The target is a DUF4253 domain-containing protein from Actinomycetes.

Target sequence: MTLRDDVVQMMRDRAAARVWLTTLASPTSDFDELAIAAGLAPLGRAWVSVDGGRAEHFLAGLLRVDLAYKSEVMPEHRAEWLASEFVRAFGRYDVRFATNSPDLPDRFPFGWTPATGLAFDAGLAVIGRHGAAIYWVGDED

Starting nanobody, numbered sequentially along the chain: EVQLVESGGGLVQAGGSLRLSCVASGITISDHDMAWYRQPPGNERDWVATIYGDKTYYADSVKGRFTVSRDNAKNTLYLQMNSLEPEDTATYYCWDQTSRIWGQGTLVTVSS

In silico complex, binder last:
């Protein structure tokens, strides 16, 4: 089992947002295909590749605060634990991560390429040897 | 000033077809990544289709029924919608990802 069921449920229950979370049991080589499978727009050239440490930091911030005002919606230790579980679930080798922003979602300024029709959105995509996942949050202002 | 103006919406019976147009000014659409979104009544805006370069992409719910294209001479983006279903009822928006500009929207109503 690549990603634990309790981690999936807690990430789906992230407050104050619409959540997209999709996992694939088979690997894909294309972040755009993964986004489309989740019902998100493809980003094309706008994907920002990041390493696992940056991915974990990005996702922890995304889980912890709302996108508009950076108000805390989850305790920091829980956000960090969920982010670590998500990022590690796909192995240490031959794993790729991408976001829709060069910035961190828990700070200003935060610029992004939208994957939704909502006023704010951000997320992380992971493609590993044995599967893939994408986590996205969106909010209206 | 960059503007996107959608048209072609209206009332159509289930199983019917419509073609939406998005006329652009202030940009050259062949140089831009463009998309269609839709907002069903009482719901949030969802992605429908994207065209960038020679590649097109579709949401699963419309794949095989909708086709995005453009006519560079008219600086116009199109969405051909076939086999329409009541669930396709929404306001459809043109989106220019490159300039980050929305159109005003055009309403499509699909009756059963």
């Amino acid at each position: 089992m690549t990603l634990r069921d309790d981690v999936v449920q807690m990430m789906r229950d992230r407050a104050a947002a619409r959540v997209w979370l999709t996992t694939l049991a088979s690997p894909t080589s294309d972040f755009d295909e993964l986004a489309i499978a989740a019902g998100l727009a493809p980003l094309g050239r706008a994907w920002v590749s990041v390493d696992g440490g940056r991915a974990e930091h990005f996702l922890a911030g995304l889980l912890r605060v709302d996108l508009a005002y950076k108000s805390e919606v989850m305790p920091e230790h829980r956000a960090e634990w969920l982010a670590s579980e998500f990022v590690r679930a796909f192995g240490r080798y031959d794993v790729r991560f991408a976001t829709n922003s060069p910035d961190l979602p828990d700070r200003f300024p935060f610029g992004w390429t939208p994957a939704t029709g909502l006023a704010f959105d951000a997320g992380l995509a992971v493609i590993g040897r044995h599967g893939a996942a994408i986590y996205w949050v969106g909010d209206e202002d | 000033e960059v503007q996107l103006v959608e048209s072609g919406g209206g009332l159509v019976q289930a199983g019917g077809s419509l073609r939406l147009s998005c006329v652009a000014s202030g940009i050259t659409i062949s140089d831009h990544d463009m998309a269609w979104y839709r907002q069903p009544p009482g719901n949030e805006r969802d992605w429908v289709a994207t065209i960038y370069g020679d590649k097109t992409y579709y949401a699963d719910s419309v794949k095989g029924r909708f086709t995005v294209s453009r006519d560079n001479a008219k600086n116009t983006l199109y969405l051909q919608m076939n086999s329409l279903e009541p669930e396709d009822t929404a306001t459809y928006y043109c989106w220019d990802q490159t300039s980050r500009i929305w159109g005003q929207g055009t309403l499509v109503t699909v009756s059963s």

All structures and binding effects here are computed, not measured.

The first variant changes the binder's Asp33 to Leu in CDR1 and Tyr57 to Leu in CDR2. Predicted affinity improves greatly over the starting design, making this the template. Position 33 trades a salt bridge with target Arg45 for nonpolar contact with target Leu43, while Leu57 rests on target Ile36 and Pro42 as the tyrosine did. Elsewhere, binder Lys55 gains a salt bridge to target Asp30, binder Asp46 loses one to target Arg18, and binder Trp47 leaves target Leu40. Leucine plausibly suits this hydrophobic surface, but neither mutation can be credited alone.

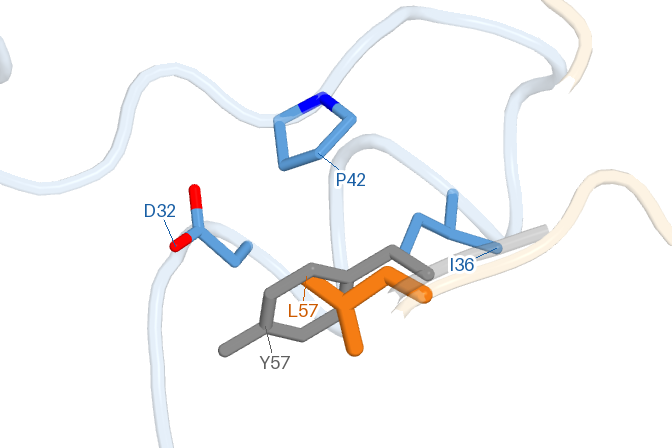
Tyr57 to Leu, with the old side chain in gray, the new one in orange, and target Asp32, Ile36 and Pro42 in blue. Throughout, dashed lines are the polar contacts of just the one model drawn; the text counts only contacts that most of the models share.

Against the template, Gly53 to Asp in CDR2 with Arg100 to Leu in CDR3 is predicted to give a better binder, and both are carried forward. Gly53 had no lasting partner, whereas Asp53 pairs with target Arg45, the charge that Asp33 once engaged. Position 100 exchanges a hydrogen bond to the backbone of target Trp112 for packing against target Pro114. Either new contact could account for the gain.

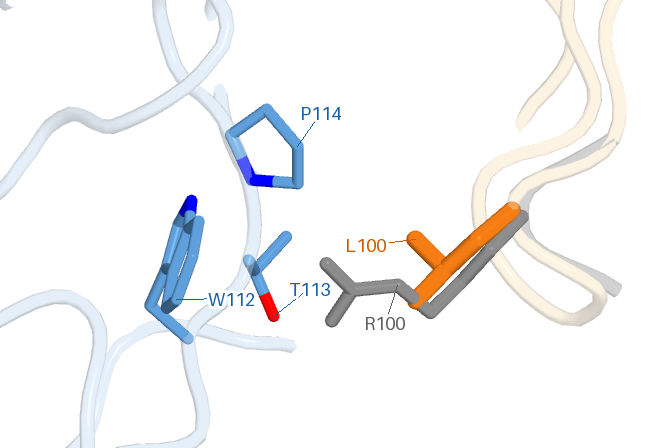
Arg100 to Leu, beside target Trp112, Thr113 and Pro114.

For Leu33 to Tyr with Asp53 to Arg, the computed verdict is strongly detrimental, so the template stands. Leu33 lay against target Leu43 and Asp53 paired with target Arg45, but the variant cannot be placed reliably on the target. Repulsion between the two arginines is a reasonable guess, and the bulkier tyrosine may contribute.

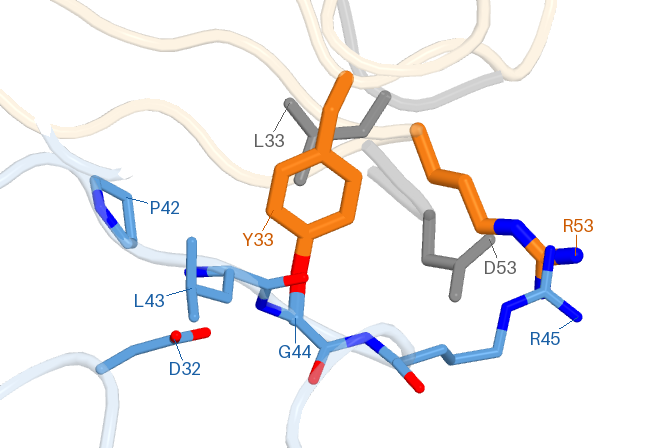
Leu33 to Tyr and Asp53 to Arg, with target Asp32 and Pro42 through Arg45.

With Asp53 to Gly and, in CDR3, Gln97 to Lys, predicted affinity falls far below the template's. No dependable binding arrangement emerges. The mutations remove both the partner of target Arg45 and a glutamine that hydrogen-bonds to the backbone of target Leu43 and leans on target Thr113. Earlier designs tolerated Gly53, which casts suspicion on Lys97 without isolating it.

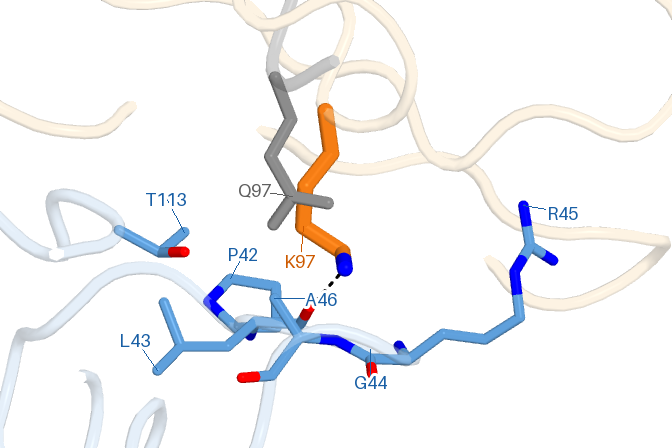
Gln97 to Lys, with target Pro42 through Ala46 and Thr113.

Leu57 to Asp with Tyr58 to Phe, both in CDR2, is predicted to make a much poorer binder than the template. Leu57 covered target Ile36 and Pro42, while Tyr58 only grazed that isoleucine. The new contacts are uncertain, but a carboxylate on this nonpolar patch would probably shed water without finding a compensating partner.

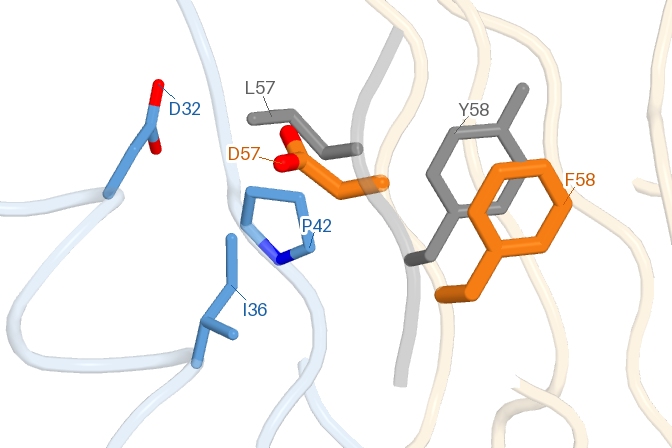
Leu57 to Asp and Tyr58 to Phe, near target Asp32, Ile36 and Pro42.

The variant combining Lys55 to Asn in CDR2 and Trp95 to Tyr in CDR3 is modelled as highly detrimental. In the template, Lys55 pairs with target Asp30 and Trp95 lies against target Pro114. The variant has no clear placement, and either the lost charge or the smaller ring could be responsible.

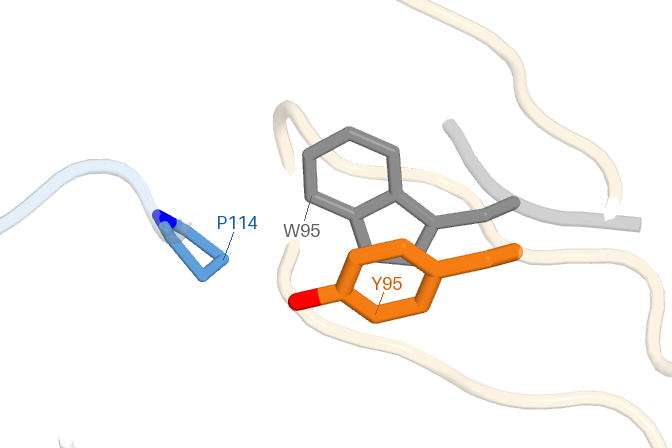
Trp95 to Tyr, beside target Pro114.

With the binder's Ser30 to Glu in CDR1, predicted affinity improves over the template, and this variant takes its place. Neither serine nor glutamate keeps a steady contact with the target. The gain belongs to this one mutation, but the contacts do not explain it.

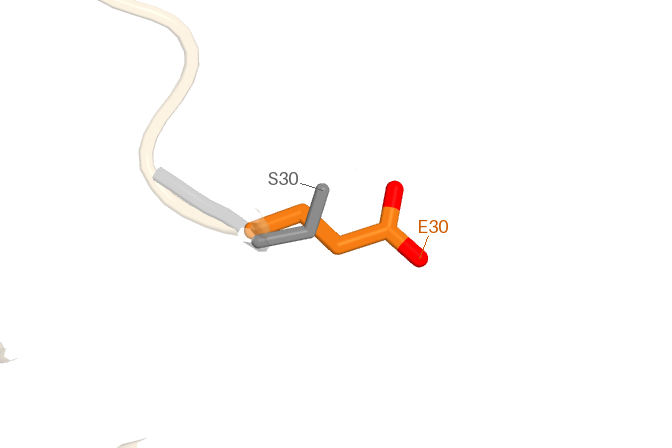
Ser30 to Glu, with no target residue near enough to draw.

Against the new template, Thr50 to Arg in CDR2 is predicted to leave a far poorer binder. Thr50 sits against target Pro42, and with arginine there the complex has no convincing arrangement. A long, charged side chain probably cannot fit where the compact threonine meets the proline ring.

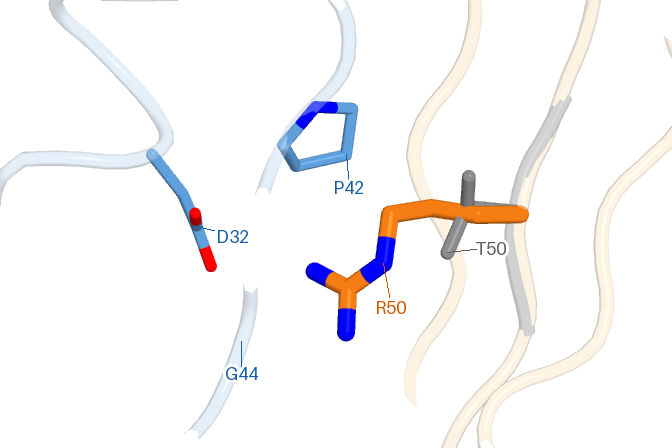
Thr50 to Arg, overlaid on the template's pose, with target Asp32, Pro42 and Gly44.

For Leu33 to Met with Gln97 to Ile, the computed verdict is a large loss. The template's Leu33 only brushes target Pro42, Leu43 and Gly44, while Gln97 contacts target Thr113 and bonds to the Leu43 backbone. The variant's contacts are unresolved. Isoleucine's side chain cannot supply that hydrogen bond, though methionine may also carry a cost.

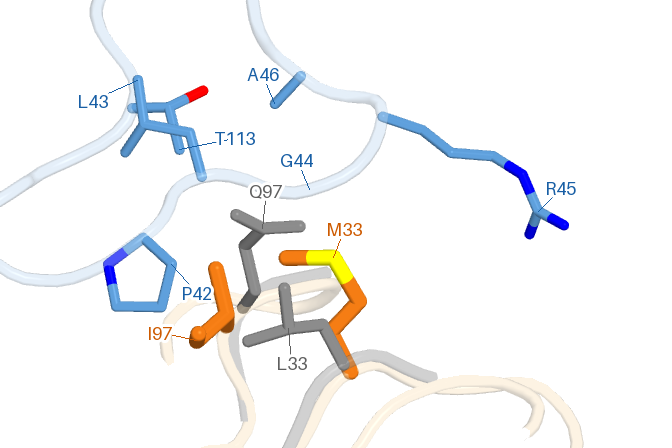
Leu33 to Met and Gln97 to Ile, overlaid on the template's pose, with target Pro42 through Ala46 and Thr113.

With Leu33 to Gly alone, predicted affinity drops sharply from the template's. Removing a side chain that makes only light contact with target Pro42, Leu43 and Gly44 leaves the binder without a reliable position. Leucine may support neighbouring binder residues, or glycine may loosen CDR1. Either way, a lightly touching residue can matter a great deal.

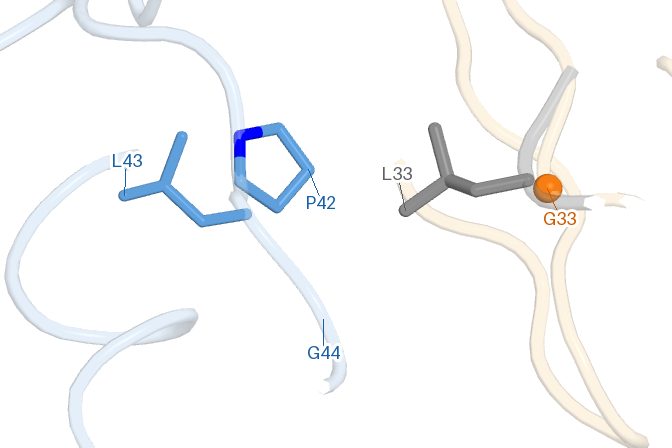
Leu33 to Gly, overlaid on the template's pose, with target Pro42, Leu43 and Gly44.

Thr98 to Asp in CDR3 is predicted to leave binding about unchanged, and the template keeps its threonine. Neither side chain engages the target consistently, which may be why the added charge matters little. A backbone hydrogen bond appears between binder Asp31 and target Arg45 without evident benefit.

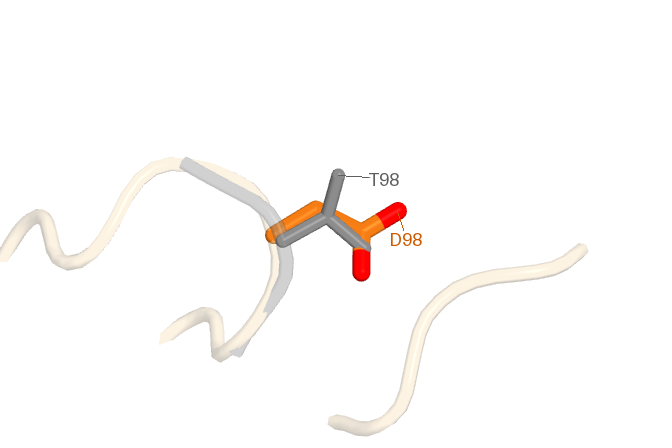
Thr98 to Asp, with no target residue near enough to draw.

Leu33 to Ser with Thr50 to Ser is modelled as strongly detrimental relative to the template. Ser33 gives up leucine's light contacts, and Ser50 merely skims target Pro42, where threonine packed. Binder Gln97 also loses its hydrogen bond to target Leu43, although binder Glu44 gains packing against target Arg18. The two small side chains probably leave the interface underfilled.

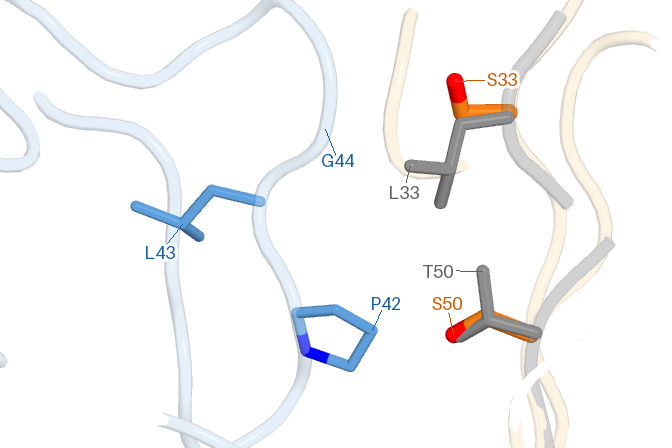
Thr50 to Ser and Leu33 to Ser, with target Pro42, Leu43 and Gly44.

With Leu33 to Asn and Leu100 to Val, predicted affinity is greatly diminished versus the template. Asn33 hydrogen-bonds to the backbone of target Leu43, a residue leucine only brushed, and Val100 still meets target Pro114. Binder Gln97 shifts its hydrogen bond from target Leu43 to Pro42, and binder Asp31 and Tyr37 gain hydrogen bonds to target Arg45 and Ala115, respectively. Meanwhile, binder Glu44 and Arg45 lose their packing on target Leu118 and Gly117. The added polar contacts apparently fail to repay what is disturbed.

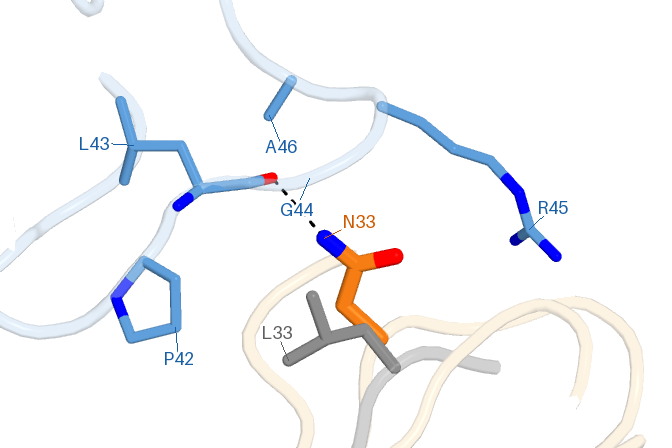
Leu33 to Asn, with target Pro42 through Ala46.

Against the template, Leu33 to Tyr with Tyr58 to Asp is expected to give a much weaker binder. Both original residues touch the target lightly, Leu33 at Pro42 through Gly44 and Tyr58 at Ile36, and the variant cannot be positioned with confidence. Crowding at 33 and a new charge near a nonpolar residue are both possible causes.

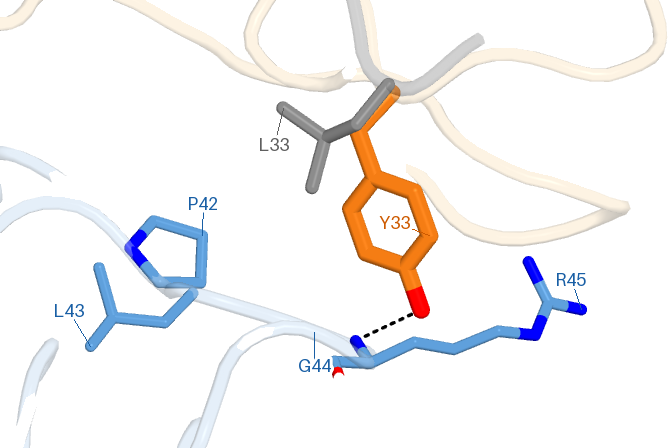
Leu33 to Tyr, with target Pro42 through Arg45.

For Asp53 to Tyr with Leu57 to Asn, the computed verdict is heavily unfavorable. In the template, Asp53 forms the salt bridge with target Arg45 and Leu57 covers target Ile36 and Pro42; where the variant sits is unclear. Tyrosine lacks the negative charge and asparagine brings a polar amide to a nonpolar patch, so either mutation could be at fault.

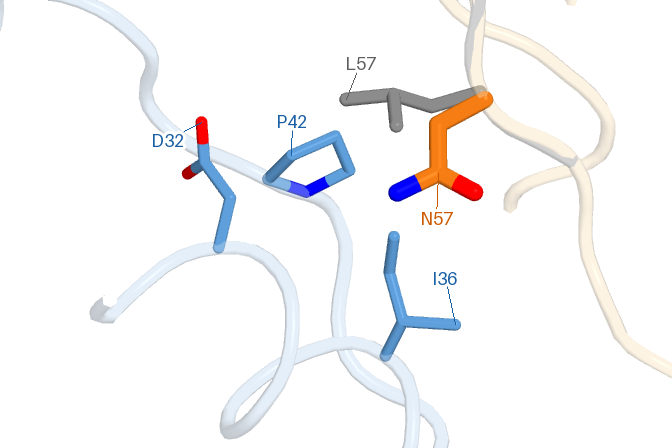
Leu57 to Asn, overlaid on the template's pose, with target Asp32, Ile36 and Pro42.

With Leu33 to Phe and Tyr58 to Ser, predicted affinity is far lower than the template's. The light contacts of Leu33 with target Pro42 through Gly44, and of Tyr58 with target Ile36, give way to no trustworthy arrangement. Every aromatic tried at 33 accompanies a large loss, suggesting limited room, although each comes with a second mutation.

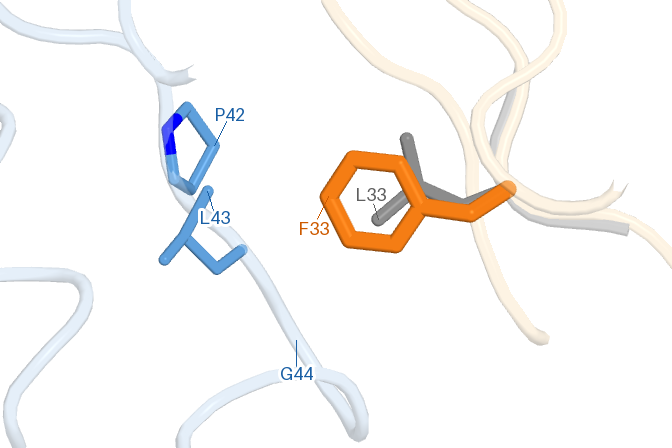
Leu33 to Phe, with target Pro42, Leu43 and Gly44.

Against the template, Leu100 to Phe is predicted to leave a much poorer binder. Phenylalanine rests on target Pro114 just as leucine did, but binder Gln97 loses its hydrogen bond to the backbone of target Leu43, and binder Arg45 comes away from target Gly117. Both contacts also vanish in the variant containing Val100. Leucine's particular shape may therefore help seat the rest of the interface.

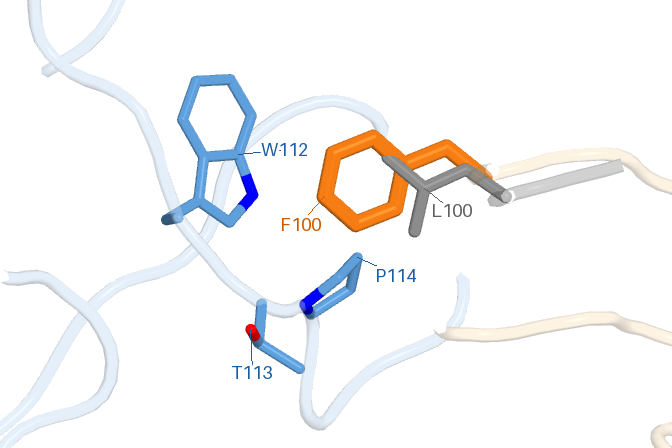
Leu100 to Phe, beside target Trp112, Thr113 and Pro114.

Thr50 to Ser with Tyr58 to Lys is modelled as severely detrimental, and the template stays. Ser50 keeps threonine's packing against target Pro42, and Lys58 grazes target Ile36 as tyrosine did. The contacts offer no explanation for the loss, and neither mutation can be singled out.

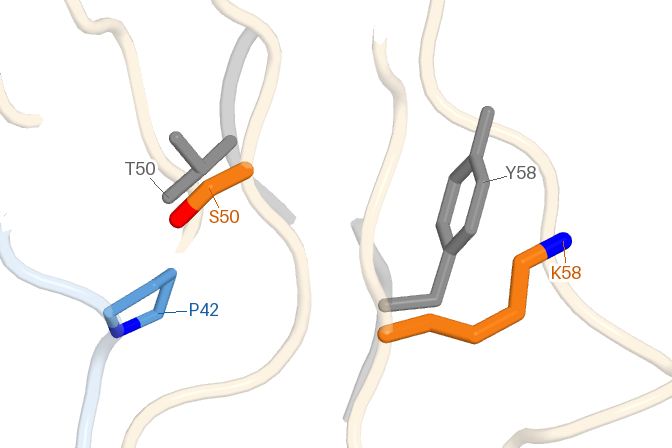
Thr50 to Ser and Tyr58 to Lys, with target Pro42.

The best design overall carries Ser30 to Glu, Asp33 to Leu, Gly53 to Asp, Tyr57 to Leu and Arg100 to Leu. It is predicted to bind far better than the starting nanobody, and its interface is modelled with confidence.

Final nanobody: EVQLVESGGGLVQAGGSLRLSCVASGITIEDHLMAWYRQPPGNERDWVATIYDDKTLYADSVKGRFTVSRDNAKNTLYLQMNSLEPEDTATYYCWDQTSLIWGQGTLVTVSS

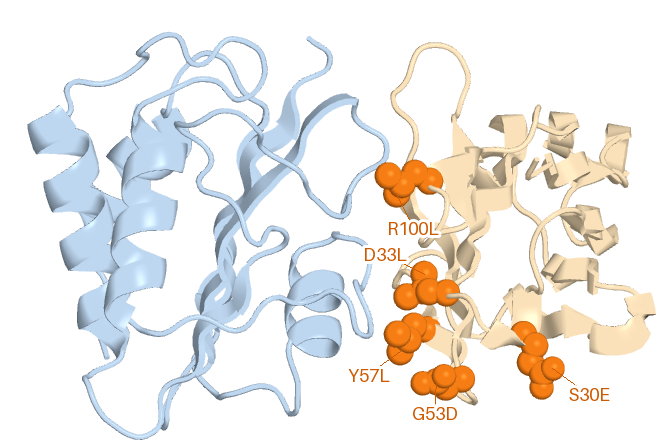
The final complex, with the target in pale blue, the binder in pale orange, and side chains that differ from the start as orange spheres.

Against this target, the predictions favor closely fitted nonpolar surfaces supported by complementary charges. Binder Trp47, Thr50 and Leu57 cover the patch around target Ile36 and Pro42, which appears to want a compact threonine at 50 and a hydrophobic side chain at 57. Binder Trp95 and Leu100 cover target Pro114, and the framework's Tyr37 lies on target Thr116 and Gly117. Leucine is the preferred residue among those tried at binder positions 33 and 100.

The favored polar pattern is an acid at binder position 53 for target Arg45, a lysine at 55 for target Asp30, and a glutamine at 97 for the backbone of target Leu43. Binder Glu44 pairs with target Arg18, though near the like-charged target Glu140, and binder Tyr52 hydrogen-bonds to target Asp32; neither position is tested. Glutamate at binder position 30 is also favored, for no visible reason.

The predictions argue most directly against glycine at binder position 33, arginine at 50 and phenylalanine at 100. Less certainly, since the evidence comes from paired mutations, they discourage aromatic or polar residues at 33, aspartate or asparagine at 57, and replacing binder Asp53, Lys55, Tyr58, Trp95 or Gln97.